Interviewer: An arginine just past a strand of the target, a CoA pyrophosphatase from Gammaproteobacteria, meets several residues of our nanobody's CDR3. Both chains are numbered sequentially, without antibody numbering.

Target: MSIVRRISSLLSRDRIHQPNSTYTQAAVLIGIVRAPYGEQVIFNRRASSMNNHASEICLPGGVLECVDQNSHTNAALREAKEEIGLPKENVQVIGVLESCITSQYIEVTPIVAIVRRPAEWILQTHEVEEVVELPLSSFLEVRNYRHISKSYYGREINTVSITCNSCEIWGLTAKIMRQLQQLID

Starting nanobody: QVKLEESGGGLVQAGGSLRLSCAASERTLSDFERAWFRQAPGAEREFVAVIDWDEESTYYADSVKGRFTISRDNAKVTVYLQMNNLKREDTAVYFCAVNIFLNISVKEKAYDYWGQGTQVTVSS

Backbone model:
Amino acid sequence: MSIVRRISSLLSRDRIHQPNSTYTQAAVLIGIVRAPYGEQVIFNRRASSMNNHASEICLPGGVLECVDQNSHTNAALREAKEEIGLPKENVQVIGVLESCITSQYIEVTPIVAIVRRPAEWILQTHEVEEVVELPLSSFLEVRNYRHISKSYYGREINTVSITCNSCEIWGLTAKIMRQLQQLID
Amino acid sequence: QVKLEESGGGLVQAGGSLRLSCAASERTLSDFERAWFRQAPGAEREFVAVIDWDEESTYYADSVKGRFTISRDNAKVTVYLQMNNLKREDTAVYFCAVNIFLNISVKEKAYDYWGQGTQVTVSS
Repeated sequence: MSIVRRISSLLSRDRIHQPNSTYTQAAVLIGIVRAPYGEQVIFNRRASSMNNHASEICLPGGVLECVDQNSHTNAALREAKEEIGLPKENVQVIGVLESCITSQYIEVTPIVAIVRRPAEWILQTHEVEEVVELPLSSFLEVRNYRHISKSYYGREINTVSITCNSCEIWGLTAKIMRQLQQLID
Repeated sequence: QVKLEESGGGLVQAGGSLRLSCAASERTLSDFERAWFRQAPGAEREFVAVIDWDEESTYYADSVKGRFTISRDNAKVTVYLQMNNLKREDTAVYFCAVNIFLNISVKEKAYDYWGQGTQVTVSS
């Protein structure tokens, strides 16, 4: 049984995830491309012109809007369509991970899905410089994660980091991927 | 770079049998749903049969039900289509296809990787 089928099985028991929080709600997409050479996870590299987190690797996603009808899945799919042109019909949701709360009191709910690549990515260039695909297997290996200190806006913060194919992923994105690793551990 | 290689096609008399094979180049494809489609001259490609990754579920087009059997050998990463009691209307190019989603589908657009096809010709 492939890792994707195992993830789907582990997440299928009780898919009703209802955050009971007054925090701002957000959703991100863990989009998994199933390819013969192995599963790949889709990430955004943030545009270098952005005021915050420029050039960092993150998951597609954003804050819930009224049009999402309080659905984290709807929000994740809408944001992926807006940011990288991923059509909803190219996405098969297989589950939802536990939310993470950011230092800015945003509750982020990860949506796990299988993704069929469109013929081309259509980027929102104000926000996204490129789509980065990285091997899922690297994120499922506990030894690839480390605790580090980052200097961020002149302050030292302790966070989780993983380096994959010379791409450093840290902070919230790394914590979310570590949750996926812990699910299947 | 994905290669799905169909074989076993050819010329056969009506009422005869053929067995098509679809071998995959990569072992990772052993976990994927596979289907057979066919395309007769001047027609749109149509669904024939599909098999789940674990052989628990199969589904057939009405036109072939009871005559065709889809099966798989996961050790060889190969899917077969046993075609019995062949009819002239079964004449077509037969294509093997792989779906990356966790479901079987009868729709052509649900399939991500395709073979080059193998010709089956049923003579009267």

What surrounds that arginine?

Designer: It is Arg116, and the target also offers Arg5, Arg34, a loop bearing Pro36, and strands carrying Gln92 and Ile114. All structures and binding effects here are computed, not measured. Each variant is compared with the parent, the best design so far.

Interviewer: What comes of Ile100 to Leu with Asp112 to Val, in the binder's CDR3?

Designer: Predicted affinity falls. Leu100 keeps the backbone hydrogen bond to the target's Arg34 but loses isoleucine's fit against Arg34, Ile114 and Arg116. Val112 still touches Arg116 but cannot form a salt bridge. Either loss could matter, and the parent stays.

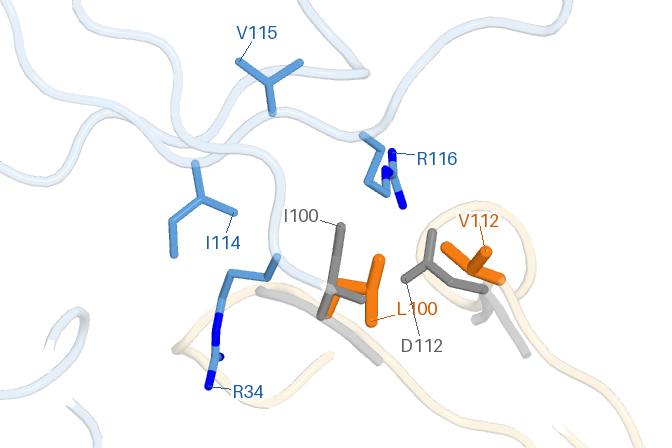
Ile100 to Leu and Asp112 to Val near the target's Arg34, Ile114 and Arg116, with old side chains gray, new ones orange and target residues blue. Each close-up shows one of several predicted models, with close polar atoms joined by dashes; a bond that most other predictions lack is treated as absent in the text.

Interviewer: And Phe32 to Tyr in CDR1, with Asn99 to Ser and Leu102 to Glu in CDR3?

Designer: That ranks far worse and is dropped. In the parent, Phe32 touches the target's Arg34, Asn99 hydrogen-bonds to Arg116, and Leu102 lies against Arg5 and Ile114. The variant cannot be placed reliably, and no single edit can be blamed yet.

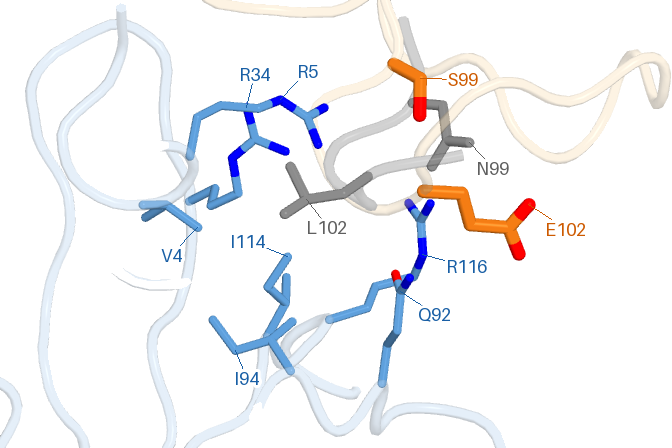
Leu102 to Glu and Asn99 to Ser, with the target's Arg5, Gln92, Ile114 and Arg116.

Interviewer: What about Glu55 to Gly, in CDR2?

Designer: It is expected to help, and makes the new parent. Neither residue holds a lasting contact with the target. The binder's Leu102 now reaches the target's Arg34 and its Asn103 hydrogen-bonds to Gln92, so the effect may be indirect.

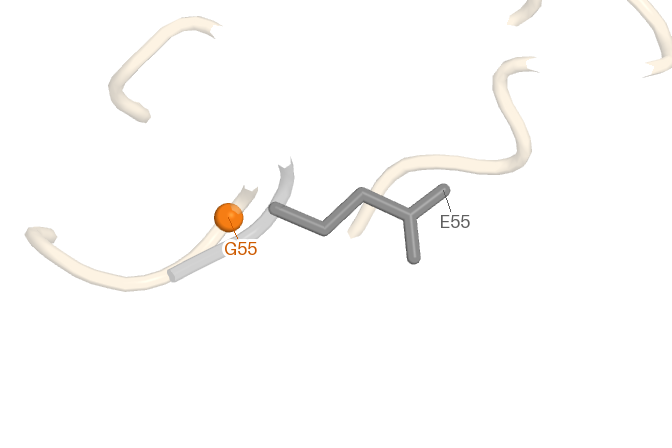
Glu55 to Gly, with no target residue near enough to draw.

Interviewer: Suppose Leu102 to Glu comes alone?

Designer: Predicted affinity falls steeply, so leucine stays. It nestles among the target's Arg5, Arg34 and Ile114, its backbone bonded to Gln92, while glutamate leaves the binding mode uncertain. Despite the nearby arginines, this spot probably needs a nonpolar side chain. This edit could also account for the earlier triple variant's result.

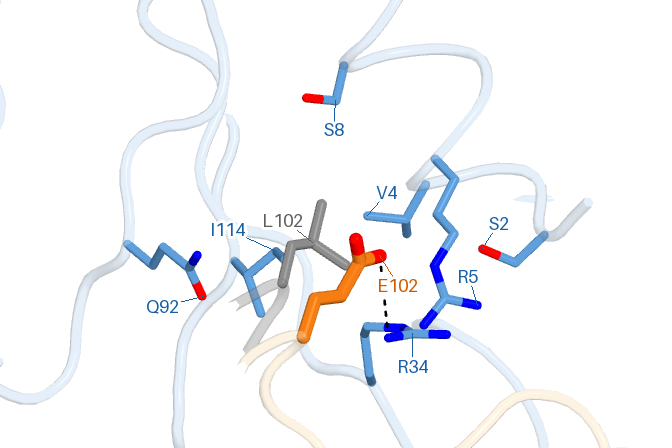
Leu102 to Glu among the target's Arg5, Arg34, Gln92 and Ile114.

Interviewer: How does Phe32 to Tyr fare alongside Ala110 to Gln, in CDR3?

Designer: The pair is superior by the score and is carried forward. Tyr32 keeps the ring against the target's Arg34 and also reaches Pro36. Gln110 adds a side-chain hydrogen bond to Arg116 beside the existing backbone one. Both gains plausibly contribute, although the binder's Leu102 loses touch with Arg34.

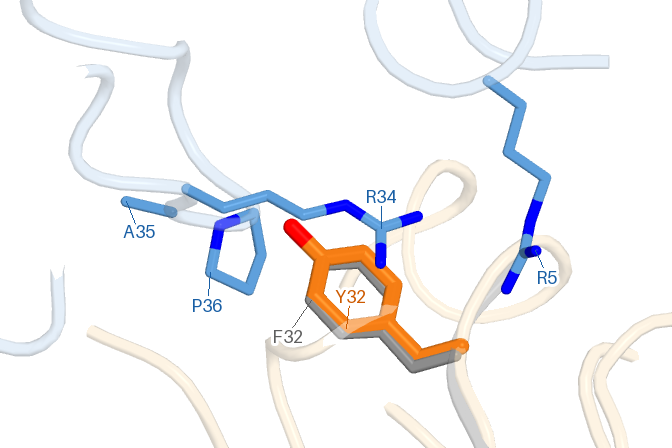
Phe32 to Tyr beside the target's Arg34, Ala35 and Pro36.

Interviewer: Then Glu33 to Val in CDR1, with Asp52 to Asn in CDR2?

Designer: Predicted affinity rises, and both edits stay. Val33 gives up a salt bridge to the target's Arg5, and position 52 makes no stable contact either way. The binder's Asp31 loses a backbone bond to Arg5, while its Tyr32 gains a hydrogen bond to the target's Ala35 backbone. The contacts do not clearly explain the improvement.

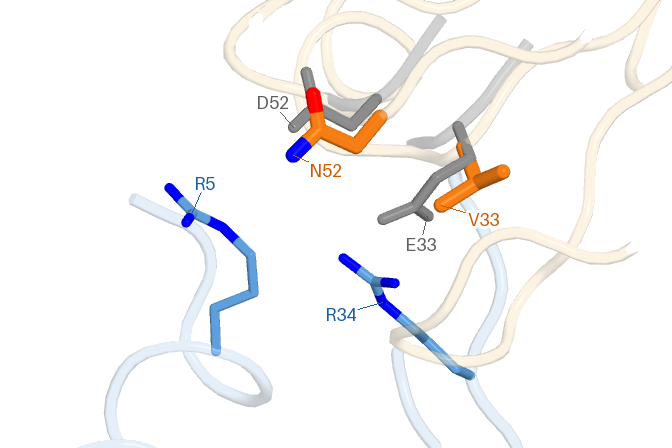
Glu33 to Val and Asp52 to Asn, with the target's Arg5 and Arg34.

Interviewer: What does Phe101 to Pro do in CDR3?

Designer: It is expected to hurt badly, and is discarded. Phenylalanine spreads across the target's Asn90, Val91, Gln92, Ile114 and Arg116, whereas the proline variant has no dependable placement. Proline probably covers too little surface and may distort the loop.

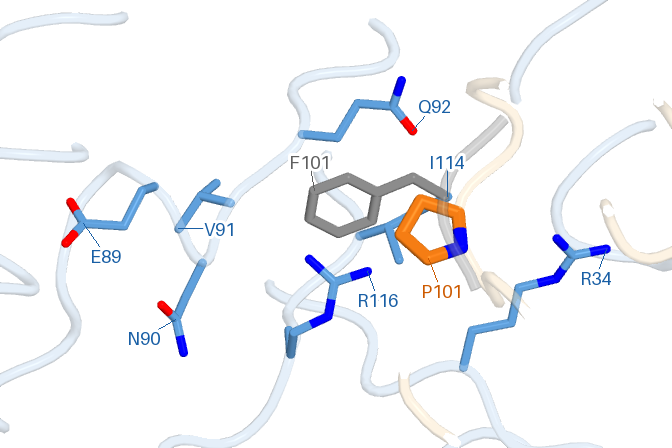
Phe101 to Pro, laid onto the parent's pose, near the target's Asn90, Gln92, Ile114 and Arg116.

Interviewer: And Trp53 to Asp in CDR2, with Asn99 to Arg?

Designer: The ranking is about level, so the parent remains. Asp53 trades tryptophan's packing against the target's Arg5 for a salt bridge. Arg99 replaces a hydrogen bond to the target's Arg116 with a nearby positive charge, and some outlying contacts shift. Gains and losses may cancel.

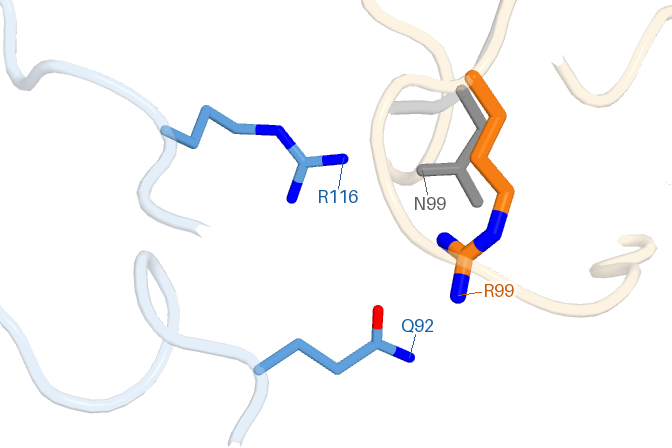
Asn99 to Arg, with the target's Gln92 and Arg116.

Interviewer: What if Asn99 to Arg comes with Phe101 to Ile and Leu102 to Phe?

Designer: That is far inferior by the score and is set aside. No convincing pose emerges to replace the parent's, where Phe101 and Leu102 both meet the target's Gln92 and Ile114. The new residues at those positions are still hydrophobic, so shape may matter, though Arg99 could share the blame.

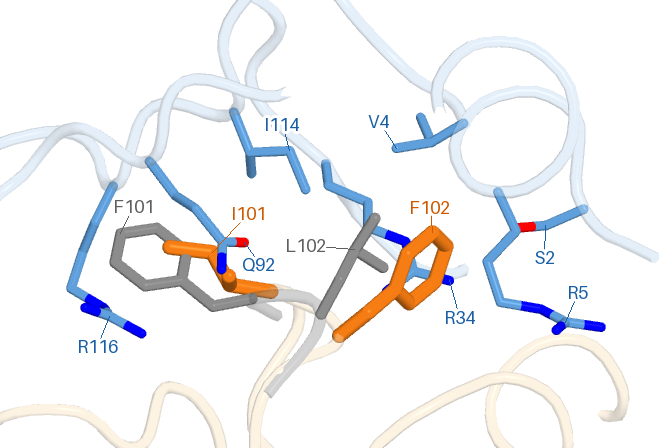
Leu102 to Phe and Phe101 to Ile, laid onto the parent's pose, near the target's Arg34, Gln92 and Ile114.

Interviewer: How about Asn99 to Ser, Ile104 to Leu and Lys109 to Ser, all in CDR3?

Designer: This variant ranks better and becomes the parent. Ser99 only grazes the target's Arg116, losing asparagine's hydrogen bond. Position 104 stays clear of the target, and 109 brushes Arg116 before and after. Removing lysine's charge might ease repulsion, but the contacts offer no clear explanation.

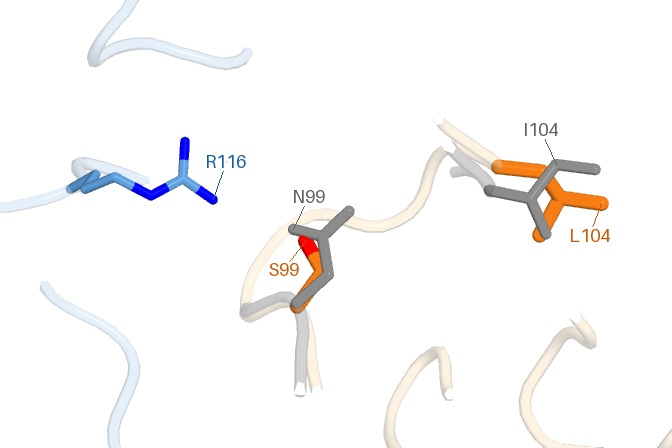
Asn99 to Ser and Ile104 to Leu, with the target's Arg116.

Interviewer: What follows from Gln110 to Asp with Tyr113 to Leu, in CDR3?

Designer: Predicted affinity falls, and neither is kept. Asp110 retains only the backbone bond to the target's Arg116, forming no salt bridge, perhaps because it is too short. Leu113 loses the target's Pro36, as does the binder's Tyr32. Aromatic rings often stack well on proline, which leucine cannot imitate.

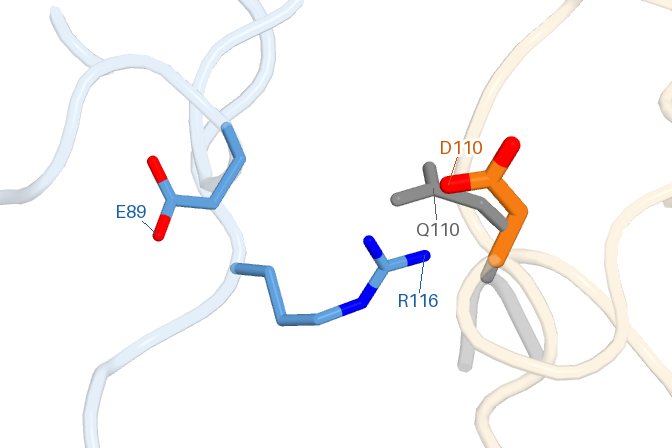
Gln110 to Asp near the target's Glu89 and Arg116.

Interviewer: Take Asp31 to Met in CDR1, with Asn103 to Tyr and Asp112 to Ala.

Designer: The variant ranks far worse, so the parent holds. Asp31 bridges the target's Arg5 and Arg34 and hydrogen-bonds to Ser2, Asn103 bonds to Gln92, and Asp112 pairs with Arg116. Without them the modelled binder sits differently, with Met31 against the target's Arg155, Tyr103 against Arg46, and Ala112 against Thr24 and Ile106. Together, those polar links probably fix the orientation.

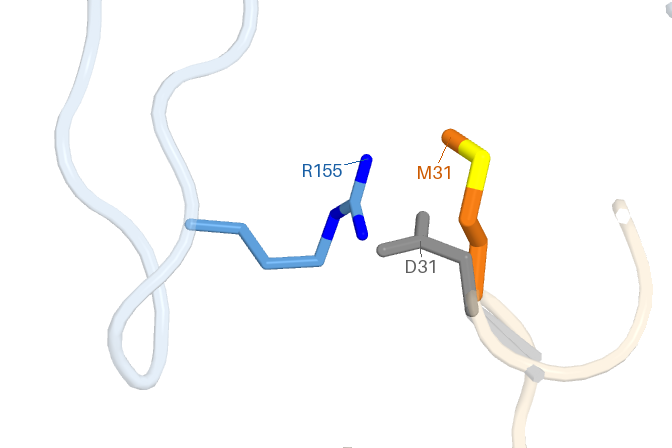
Asp31 to Met by the target's Arg155, with the old binder laid onto the new pose.

Interviewer: And Asp31 to Glu, Ser99 to Gly and Tyr113 to Phe?

Designer: They are expected to hurt, and are left out. Glu31 keeps the salt bridge to the target's Arg5 but loses the one to Arg34, along with a hydrogen bond to Ser2. Gly99 no longer reaches Arg116, while Phe113 still rests against Pro36. The longer acid may fit poorly, though it is not isolated here.

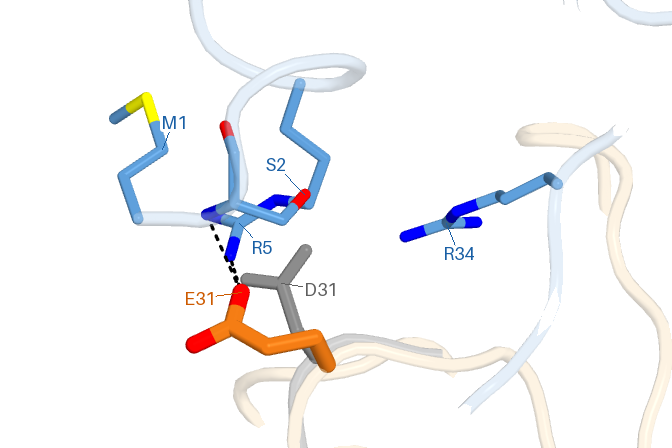
Asp31 to Glu among the target's Met1, Ser2, Arg5 and Arg34.

Interviewer: What about Phe101 to Tyr with Gln110 to Leu?

Designer: Predicted affinity falls sharply, and the parent is retained. Tyr101 gains hydrogen bonds to the target's Arg116 and Asn90 backbone but loses packing against Asn90 and Val91. Leu110 cannot make glutamine's side-chain bond, and the binder's Asp112 loses packing against Arg116. The added hydroxyl may displace the ring, or the lost glutamine may matter more.

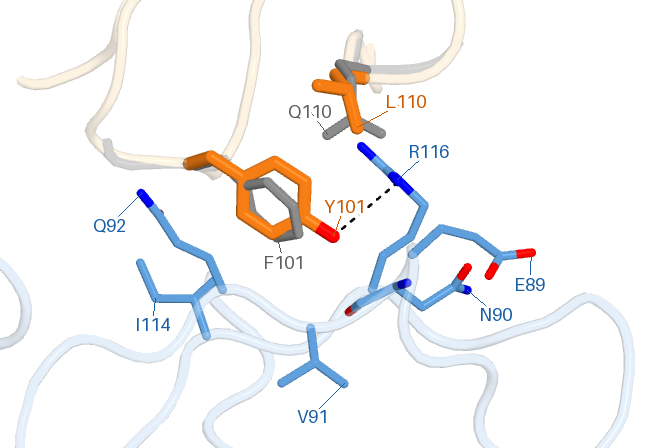
Phe101 to Tyr and Gln110 to Leu near the target's Asn90, Val91 and Arg116.

Interviewer: How do Thr28 to His and Tyr32 to Asp in CDR1 fare with Tyr111 to Leu in CDR3?

Designer: They are much inferior by the score and go no further. His28 trades a hydrogen bond to the target's Pro36 backbone for bonds to Ala35 and Glu39. Asp32 forms salt bridges with Arg5 and Arg34 but abandons Ala35 and Pro36, and Leu111 loses a faint touch on Arg116. The binder's Asp31, Asn103 and Gln110 also lose hydrogen bonds, which the new links apparently cannot offset.

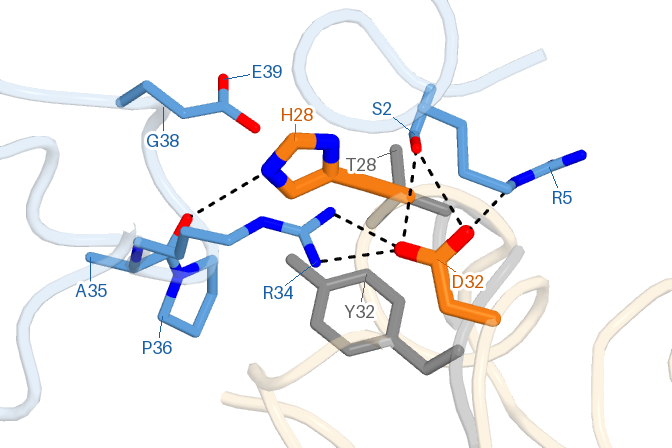
Thr28 to His and Tyr32 to Asp, with the target's Arg5, Arg34, Pro36 and Glu39.

Interviewer: And Ile100 to Asp with Asn103 to Asp?

Designer: That ranks far worse and is not adopted. Asp100 still meets the target's Arg34 but loses Ile114 and Arg116. Asp103 stays bonded to Gln92 and gains a salt bridge to Arg13, yet CDR1 loosens around Pro36. As with leucine at 100, losing isoleucine's fit is a plausible cause.

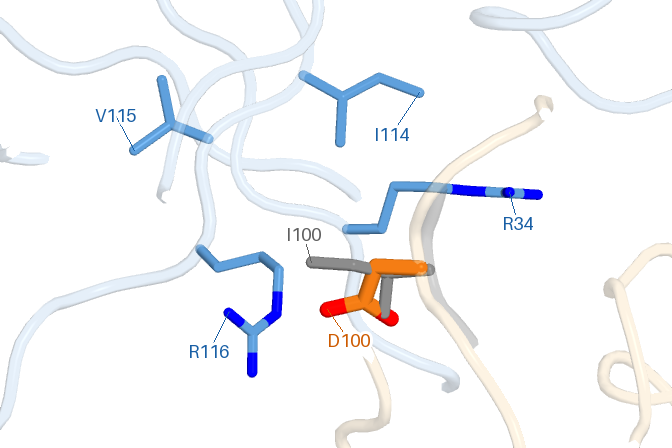
Ile100 to Asp beside the target's Arg34, Ile114 and Arg116.

Interviewer: Which design comes out best overall?

Designer: The current parent, carrying Tyr32, Val33, Asn52, Gly55, Ser99, Leu104, Ser109 and Gln110. It ranks far better than the start, and its interface is predicted with confidence.

Final nanobody: QVKLEESGGGLVQAGGSLRLSCAASERTLSDYVRAWFRQAPGAEREFVAVINWDGESTYYADSVKGRFTISRDNAKVTVYLQMNNLKREDTAVYFCAVSIFLNLSVKESQYDYWGQGTQVTVSS

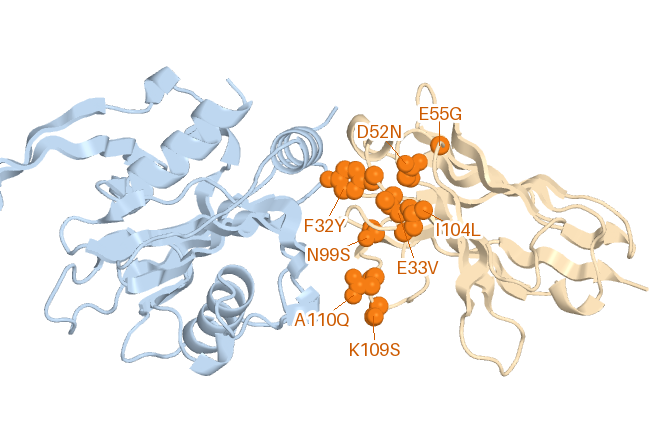
The final complex, with the target pale blue, the binder pale orange and side chains that differ from the start as orange spheres.

Interviewer: So what does this target want from a binder?

Designer: The predictions favor a closely fitted nonpolar core of Ile100, Phe101 and Leu102 over the target's Ile114 and its neighbors. Around it they favor a short acid at binder position 31 between the target's Arg5 and Arg34, Gln110 and Asp112 facing Arg116, and Asn103 bonding to Gln92. The target's Pro36 appears to suit aromatic rings at binder positions 32 and 113, with Thr28 bonding to its backbone. Much of this rests on combined edits, so individual roles remain inferences.

The predictions argue against charge or proline in the core, and for caution even with similar side chains there. Above all, they discourage adding acids merely because the site is rich in arginine, especially where that sacrifices good packing.